Mutating an antibody Fv against a TfoX N-terminal domain-containing protein

Target, the TfoX N-terminal domain-containing protein from Micrococcales: MTEPDPAELFEDVVEALTAQGARSGRMMGRPMLSIGGRMLACLDDGVLGVRLGAGSAEHTAALALPDSALFSPGRSRRQFRDWVALAPTAGEHWVPYAEAALRRLTA

Starting Fv, with heavy (H:) and light (L:) chains each numbered sequentially: VH: QVQLLESGAVLARPGTSVKISCKASGFDITDFQMHWVKQRPGQGLEWIGGNALEFGMTMYDPKFQGRVTITADTSTSTVFMELSSLRSEDTAVYYCAREYHSFLLYWGQGTLVTVSS VL: DIQMTQSPSSLSASVGDRVTITCKASQDISNLLSWYQQKPEKAPKSLIYYGDELYDGVPSRFSGSGSGTDYTLTISSLQPEDFATYYCLQEWSATQTFGGGTKVEIK

Predicted starting complex, target first:
Amino acid sequence: MTEPDPAELFEDVVEALTAQGARSGRMMGRPMLSIGGRMLACLDDGVLGVRLGAGSAEHTAALALPDSALFSPGRSRRQFRDWVALAPTAGEHWVPYAEAALRRLTA
Amino acid sequence: QVQLLESGAVLARPGTSVKISCKASGFDITDFQMHWVKQRPGQGLEWIGGNALEFGMTMYDPKFQGRVTITADTSTSTVFMELSSLRSEDTAVYYCAREYHSFLLYWGQGTLVTVSS
Amino acid sequence: DIQMTQSPSSLSASVGDRVTITCKASQDISNLLSWYQQKPEKAPKSLIYYGDELYDGVPSRFSGSGSGTDYTLTISSLQPEDFATYYCLQEWSATQTFGGGTKVEIK
């Protein structure tokens, strides 16, 4: 049994979300997805940050997943309240939560 | 409508600092990467740095590292670039730009900084 | 650190000519390359992104092509208003790099 590959998991997210109008790009060299130019997801150091919004049901549910945390990209170690980091071990949840982030930004 | 409005031209002495503002309207500056670009008279475009405000992340071209600081004030929808220890080669037009899907789509009008003794 | 080599540095052409400008990256940038037009004393204007996608409102005589390390901007039939300097930009890496520019002069 091989470990989930974050890059392959992210390719699935890219495929699903670009079909819905998102566009792939890079944020400070990190693979990223945006909708209308607004950032919604970012792959950093093997975890998927998703912009779910503090206080939403999706944010609460995502934080309850194993090995999830508030997203803390780069060297700052700051945690960002609206963003949840999803581990590759929760890879089946990456697409659904990225779709939730997309819906939130387009609502 | 998206608009980026930069502060006015500056005449500065060597060894001082300048801080240029870029006021954004028509969008939330926390949603987009913002960039600064330098152009010396008669010369090409040169990327200085950029930020992703949502994450407090900033990146600088190494040749400006240590002399440039990019900051923002979300309450006034304004991004700033401060350049210290000014030299004659810092005489240039400085543009702010907003990224859209890895593309610098919207540009400020440019700020002329003239460094002379 | 990605080097961008843009050529030629300048050219002179007549109205109606086909003009070709190239940018070569020191490594694969996976089509994260854009093209800009700049007229004297004006801010740059956005033309092409993702190597070959024309931004809305840009005349169809402009086109982009290429992949990997090699990218081309083509003006199929040069017009008097196309007198300008053209730049490419890579956004693949965290530090971004413009090409050196190509000044297009109308004979």
């Amino acid at each position: 049994m091989t470990e989930p590959d974050p890059a392959e998991l992210f390719e699935d997210v890219v495929e699903a979300l670009t079909a819905q109008g998102a566009r792939s790009g890079r944020m400070m060299g990190r693979p990223m997805l945006s909708i209308g130019g607004r950032m919604l997801a970012c792959l950093d150091d093997g975890v998927l940050g998703v912009r779910l919004g503090a206080g939403s049901a999706e944010h609460t549910a995502a934080l309850a997943l194993p090995d999830s945390a508030l997203f803390s990209p780069g060297r700052s170690r700051r945690q960002f309240r609206d963003w949840v980091a999803l581990a590759p071990t929760a890879g089946e949840h990456w697409v659904p939560y990225a779709e939730a982030a997309l819906r939130r930004l387009t609502a | 409508q998206v608009q980026l409005l930069e502060s006015g031209a500056v005449l500065a002495r060597p060894g001082t600092s300048v801080k240029i503002s870029c006021k954004a309207s028509g969008f939330d500056i926390t949603d987009f990467q913002m960039h600064w670009v330098k152009q010396r008279p008669g010369q090409g475009l040169e990327w200085i740095g950029g930020n992703a405000l949502e994450f407090g992340m900033t990146m600088y071209d190494p040749k400006f590292q240590g002399r440039v600081t990019i900051t923002a004030d979300t309450s006034t929808s304004t991004v700033f670039m401060e350049l210290s220890s000014l030299r004659s080669e810092d005489t240039a037009v400085y543009y702010c730009a907003r990224e859209y899907h890895s593309f610098l789509l919207y540009w400020g009008q440019g700020t002329l900084v003239t460094v002379s003794s | 650190d990605i080097q961008m080599t843009q050529s030629p540095s300048s050219l002179s052409a007549s109205v109606g000519d086909r003009v070709t400008i190239t940018c070569k990256a020191s490594q694969d940038i996976s089509n994260l390359l854009s093209w800009y037009q700049q007229k004297p004393e004006k801010a740059p204007k956005s033309l092409i992104y993702y190597g070959d996608e024309l931004y809305d409102g840009v005349p169809s005589r402009f086109s982009g092509s290429g992949s990997g390390t090699d990218y081309t901007l083509t003006i199929s039939s040069l017009q008097p208003e196309d007198f300008a300097t053209y730049y490419c930009l890579q956004e693949w890496s965290a530090t971004q790099t413009f090409g050196g520019g190509t000044k297009v002069e109308i004979k």

All structures and binding effects here were computed, not measured.

Step 1. As for H:glutamine 33 to leucine and L:alanine 94 to glutamate, the binder ended up with predicted binding much like the start, which remained the parent. H:Leu33 could not repeat glutamine's hydrogen bond to the target's Arg26 backbone, but kept Met27 and reached Met39, perhaps an even trade. L:Glu94 lay against target Met28, as alanine had.

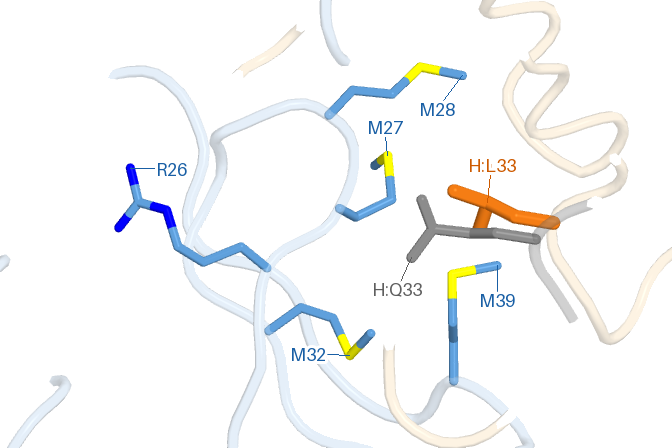
H:glutamine 33 to leucine, old side chain gray and new orange, with target Arg26, Met27 and Met39 in blue. Only one of the repeated predictions is pictured each time, with dashes for its possible hydrogen bonds; a bond that most other predictions lack is treated as absent in the text.

Step 2. Scored H:aspartate 31 to tryptophan with L:tryptophan 92 to tyrosine; predicted verdict inconsequential, so neither was kept. In CDR-H1, H:Trp31 replaced a salt bridge to target Arg51 with packing across Arg38, Arg51 and Leu105, which may have compensated. L:Tyr92 preserved both the packing and the backbone hydrogen bond with target Arg26.

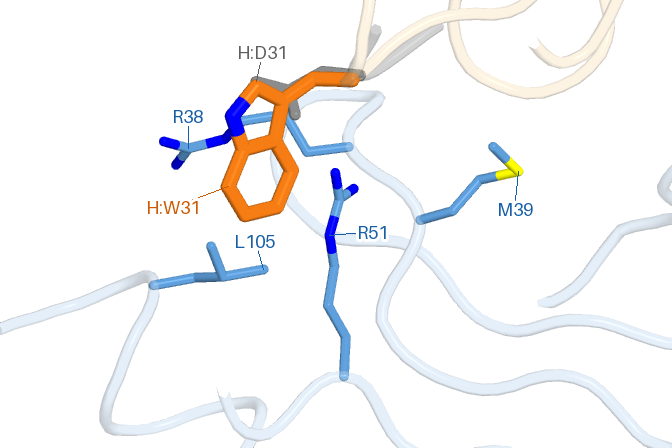
H:aspartate 31 to tryptophan beside target Arg38, Arg51 and Leu105.

Step 3. Carrying H:tyrosine 100 to arginine and L:tyrosine 50 to leucine, the modelled complex appeared far less stable than the parent. H:Tyr100 had covered target Gly36 and Gly37, whose exposed backbone can accommodate a flat ring; arginine only grazed Gly37. L:Leu50 lost target Arg23 and Ser24, and H:His101 lost its hydrogen bond to target Gly37.

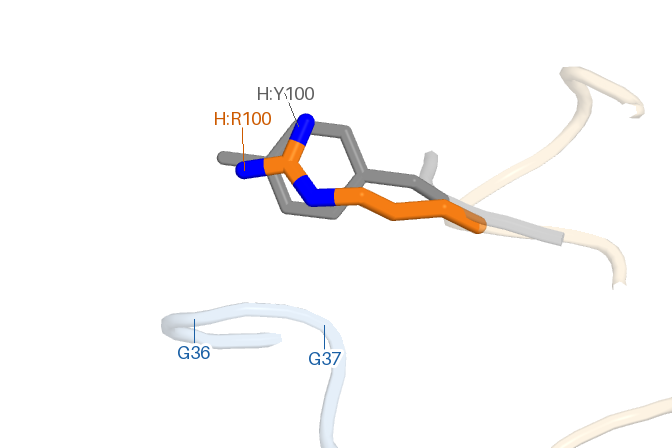
H:tyrosine 100 to arginine beside target Gly36 and Gly37.

Step 4. With H:glycine 50 to alanine and L:tyrosine 49 to aspartate, the predicted grip neither tightened nor loosened, and the parent stayed. H:Ala50 brushed target Met28 as glycine had, while framework residue L:Asp49 gave up only a marginal contact with target Arg23.

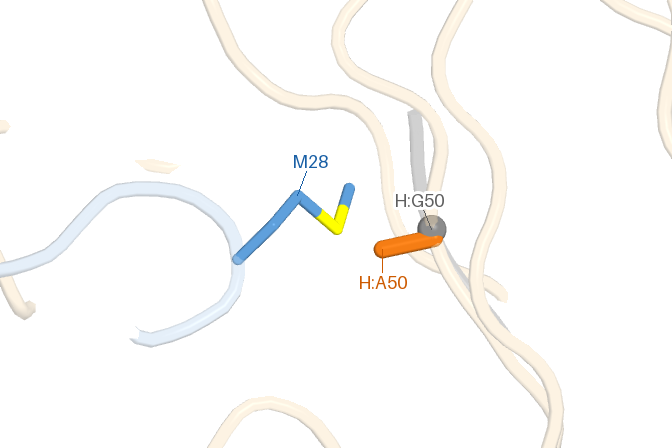
H:glycine 50 to alanine near target Met28.

Step 5. As for H:glycine 50 to leucine and H:serine 102 to tyrosine, predicted binding ended up far worse. The small originals had skimmed target Met28 and Gly25–Arg26, respectively. Larger side chains may have crowded the interface, but the variant could not be placed reliably enough to tell.

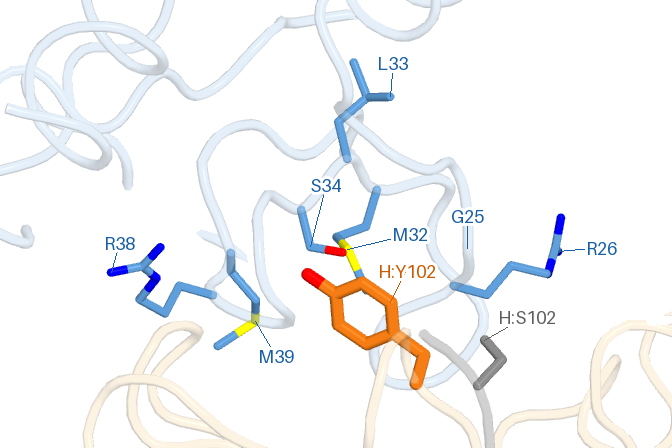
H:serine 102 to tyrosine, laid onto the parent's pose, near target Gly25, Arg26 and Met32.

Step 6. Scored H:glutamate 99 to aspartate, H:serine 102 to glycine and L:tyrosine 50 to leucine; predicted verdict detrimental. Both CDR-H3 positions made only faint contacts before and after. L:Leu50 lacked tyrosine's packing against target Arg23 and hydrogen bond to the Ser24 backbone, though its share of the decline was not isolated.

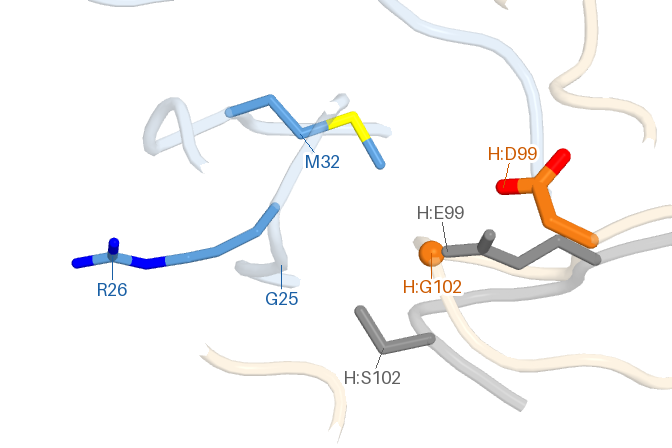
H:serine 102 to glycine and H:glutamate 99 to aspartate near target Gly25, Arg26 and Met32.

Step 7. Carrying H:phenylalanine 32 to aspartate and L:tyrosine 50 to methionine, the modelled complex appeared about as stable as the parent, which was retained. H:Asp32 largely withdrew from target Gly37 and Arg38, and L:Met50 made no lasting contact. The contacts of L:Tyr50 thus seemed dispensable, although new CDR-H2 packing against target Met28 and Met39 may have offset the losses.

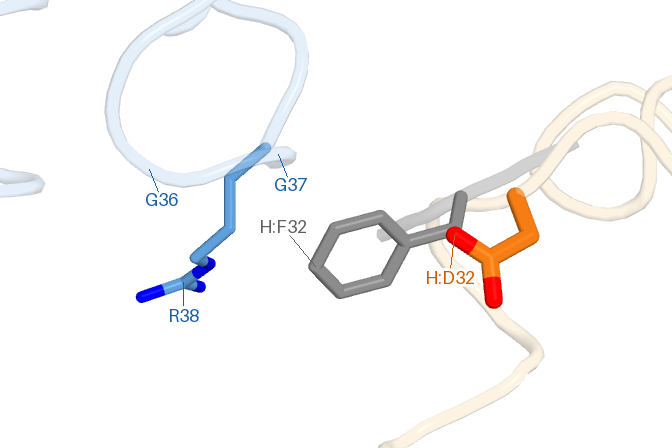
H:phenylalanine 32 to aspartate beside target Gly37 and Arg38.

Step 8. With H:phenylalanine 55 to tryptophan, H:glutamate 99 to aspartate and L:serine 93 to proline, the predicted grip loosened sharply. H:Phe55 had nestled among target Met27, Met39, Phe71, Pro73, Phe80 and Trp83, whereas the other two hardly met the target. Tryptophan may have overfilled this hydrophobic pocket, or proline distorted CDR-L3; no dependable structure emerged to decide.

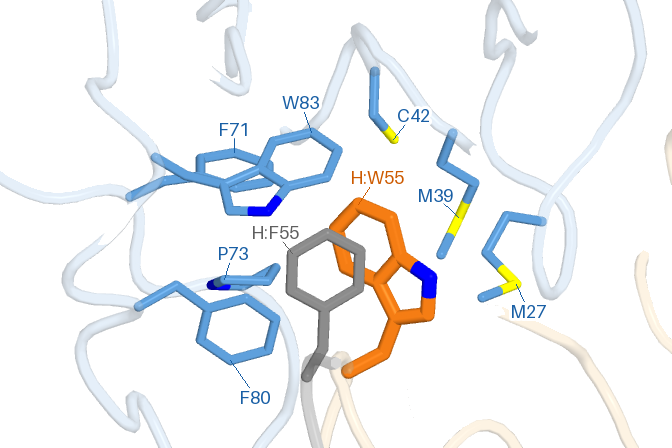
H:phenylalanine 55 to tryptophan among target Met27, Met39, Phe71 and Trp83.

Step 9. As for H:serine 102 to asparagine and L:alanine 94 to isoleucine, predicted binding ended up about level, and neither was kept. H:Asn102 gained a hydrogen bond to the target's Arg26 backbone while H:Gln33 lost its own, apparently exchanging one bond for another. L:Ile94 stayed against target Met28.

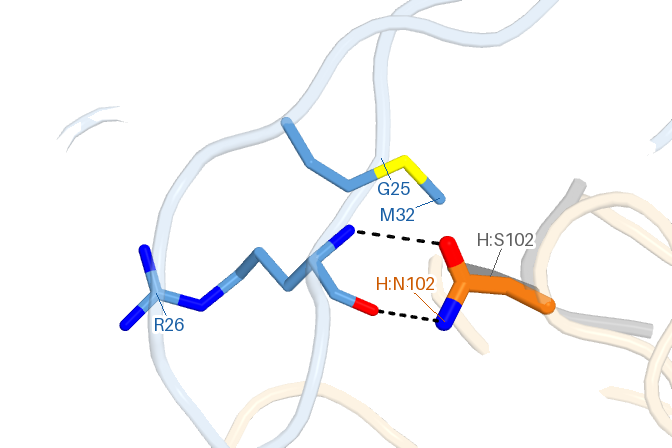
H:serine 102 to asparagine beside target Gly25 and Arg26.

Step 10. Scored H:alanine 52 to valine, H:methionine 57 to isoleucine and L:tyrosine 49 to aspartate; predicted verdict inconsequential, parent unchanged. H:Val52 extended its packing from target Met27 to Met28 and Met39, H:Ile57 exchanged target Arg30 for Gly74, and L:Asp49 remained peripheral. H:His101 lost contacts with target Ser34 and Gly37, possibly cancelling any gain.

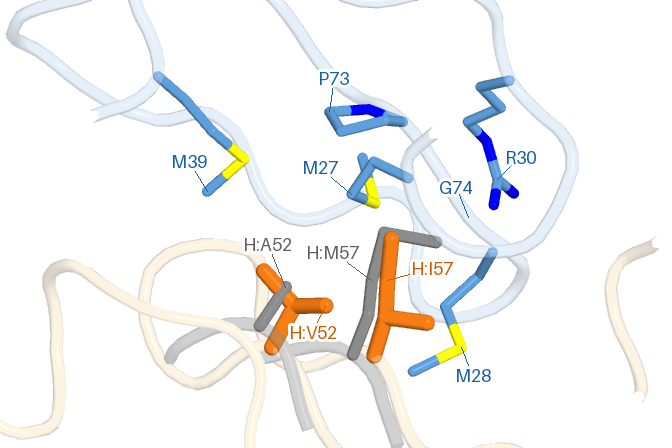
H:methionine 57 to isoleucine and H:alanine 52 to valine near target Met27, Met28 and Pro73.

Step 11. Carrying H:phenylalanine 55 to tyrosine and L:glutamate 91 to valine, the modelled complex appeared far more stable, and this variant became the parent. H:Tyr55 kept target Met27, Phe71 and Trp83, left Met39, Pro73 and Phe80, and reached Cys42 and Asp44, hydrogen-bonding to the latter. L:Val91, like glutamate, scarcely touched target Arg26. The new bond or the removal of a poorly paired charge could have helped; neither mutation was tested alone.

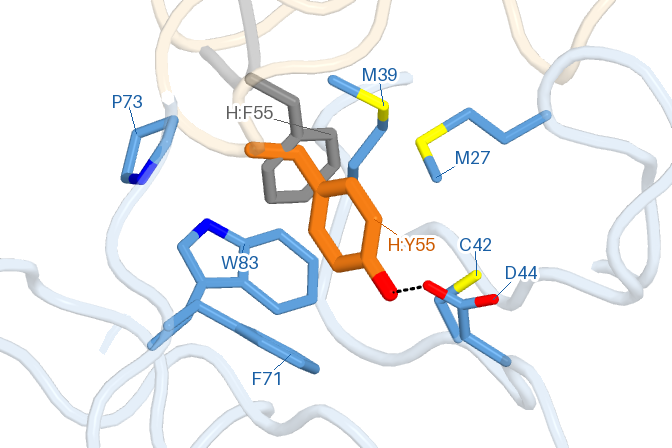
H:phenylalanine 55 to tyrosine among target Met27, Cys42, Asp44 and Trp83.

Step 12. With H:aspartate 31 to glutamate and H:tyrosine 100 to isoleucine, the predicted grip loosened greatly. H:Glu31 kept the salt bridges to target Arg38 and Arg51, and H:Ile100 still met target Gly37. However, H:His101 lost its hydrogen bond to that glycine, as in step 3, suggesting that the tyrosine helped position its neighbour.

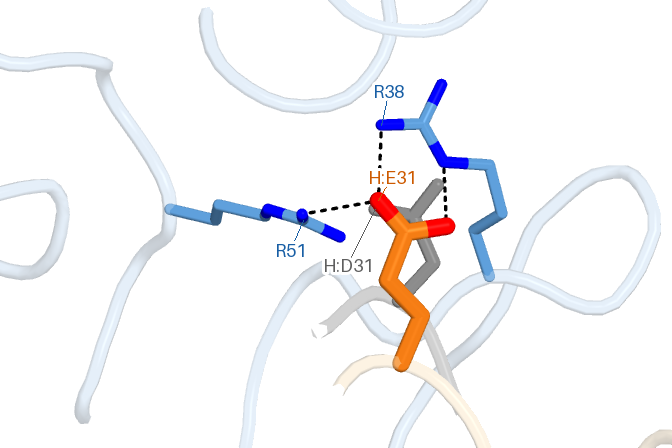
H:aspartate 31 to glutamate beside target Arg38 and Arg51.

Step 13. As for L:leucine 32 to phenylalanine and L:tryptophan 92 to tyrosine, predicted binding ended up better, and both were carried forward. In CDR-L1, leucine had reached only target Arg26, while the broader ring of L:Phe32 lay along Ser24, Gly25 and Arg26. L:Tyr92 reproduced tryptophan's contacts, so the added coverage was a plausible but unisolated cause.

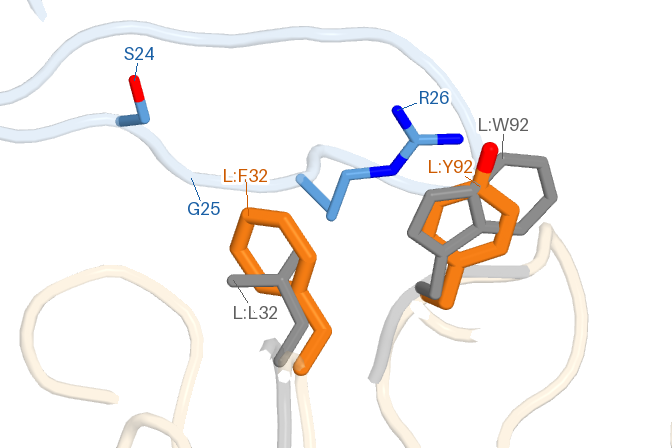
L:leucine 32 to phenylalanine and L:tryptophan 92 to tyrosine along target Ser24, Gly25 and Arg26.

Step 14. Scored H:aspartate 31 to glutamate, H:glutamate 54 to methionine and H:tyrosine 55 to phenylalanine; predicted verdict beneficial, and all three entered the parent. H:Glu31 formed salt bridges with target Arg38 and Arg51, where this parent's aspartate had bridged only Arg51. H:Met54 removed a negative charge near target Asp82, probably easing repulsion, and leaned on Trp83. H:Phe55 surrendered the bond to target Asp44 but recovered its original pocket contacts.

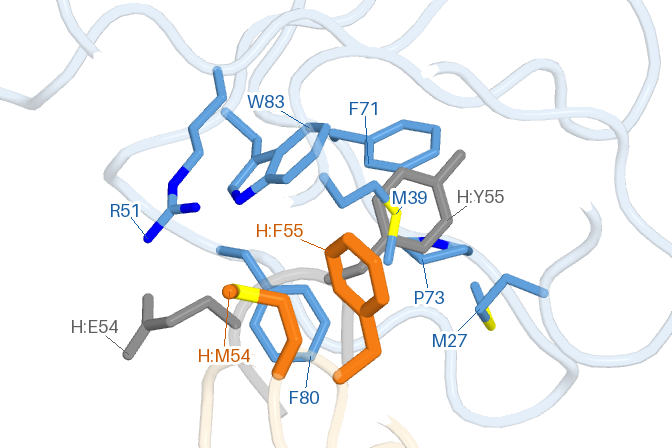
H:tyrosine 55 to phenylalanine and H:glutamate 54 to methionine among target Met39, Phe71, Phe80 and Trp83.

Step 15. Carrying H:glutamine 33 to tyrosine and H:histidine 101 to tyrosine, the modelled complex appeared less stable than the parent. H:Tyr33 shifted from target Met27 to Met28 and lost the bond to the Arg26 backbone. H:Tyr101 gained a hydrogen bond to target Gly36 but lost the one to Ser34, along with Ile35 packing. One or both rings may have been too large.

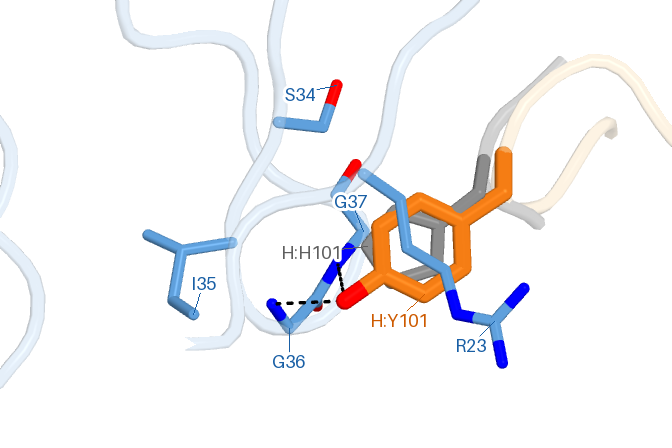
H:histidine 101 to tyrosine beside target Ser34, Gly36 and Gly37.

Step 16. With H:glutamate 31 to lysine and L:alanine 94 to proline, the predicted grip loosened. H:Lys31 put a positive charge beside target Arg38 and Arg51, turning salt bridges into likely repulsion. L:Pro94 kept target Met28 and added Gly29, though a cost from stiffening the loop could not be excluded.

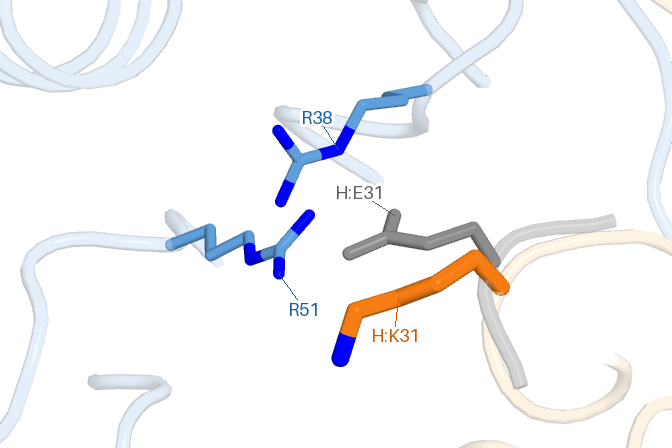
H:glutamate 31 to lysine beside target Arg38 and Arg51.

Step 17. As for L:tyrosine 92 to tryptophan and L:serine 93 to glycine, predicted binding ended up about the same, and the parent stood. Either ring lay against target Arg26. L:Gly93 turned a glancing contact with target Gly29 into a hydrogen bond between backbones, perhaps offset by L:Ala94 leaving target Met28.

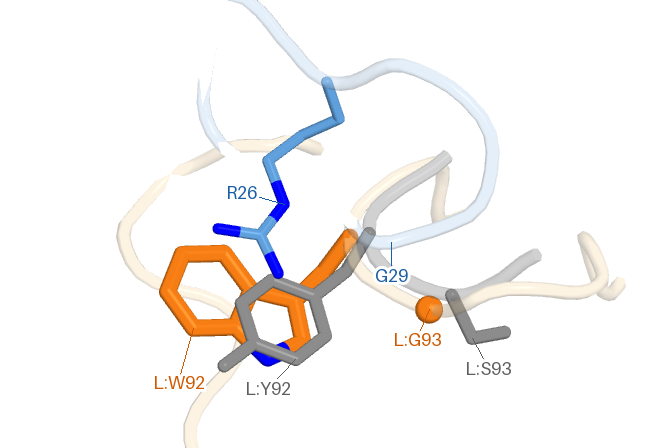
L:tyrosine 92 to tryptophan and L:serine 93 to glycine near target Arg26 and Gly29.

The best design came from step 14, carried H:Glu31, H:Met54, L:Phe32, L:Val91 and L:Tyr92, and was predicted to bind far better than the start: VH: QVQLLESGAVLARPGTSVKISCKASGFDITEFQMHWVKQRPGQGLEWIGGNALMFGMTMYDPKFQGRVTITADTSTSTVFMELSSLRSEDTAVYYCAREYHSFLLYWGQGTLVTVSS VL: DIQMTQSPSSLSASVGDRVTITCKASQDISNFLSWYQQKPEKAPKSLIYYGDELYDGVPSRFSGSGSGTDYTLTISSLQPEDFATYYCLQVYSATQTFGGGTKVEIK

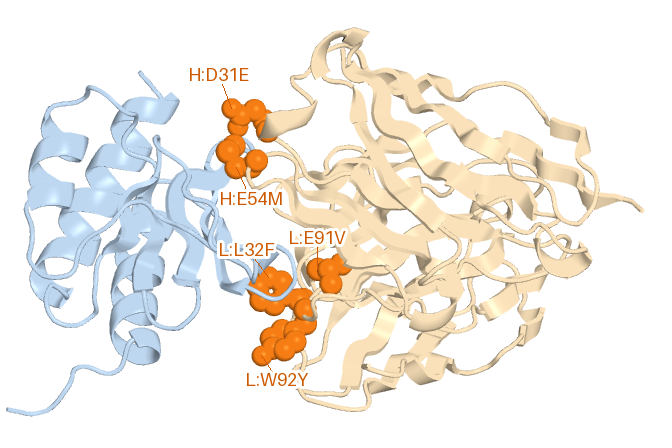
The final complex, target pale blue and binder pale orange, with side chains that differ from the start as orange spheres.

The predictions favored a hydrophobic CDR-H2: H:Phe55 in the target pocket around Met27, Met39, Phe71 and Trp83, flanked by H:Met54 and H:Met57. H:Tyr55 also fitted. They favored an acid at H:31 facing target Arg38 and Arg51, though tryptophan was tolerated, and aromatic rings at L:32 and L:92 around target Arg26. L:Val91 accompanied the largest gain, with no contact to explain its role. H:Tyr100 and the hydrogen-bonding H:His101 were best retained against target Ser34 through Gly37.

The predictions disfavored variants with lysine at H:31, arginine or isoleucine at H:100, or bulky replacements at H:50 and H:102. The same held for tyrosines at H:33 and H:101, and for combinations containing H:Trp55, H:Asp99 or L:Leu50. Every such mutation had company, so these cautions apply most firmly to the combinations tried.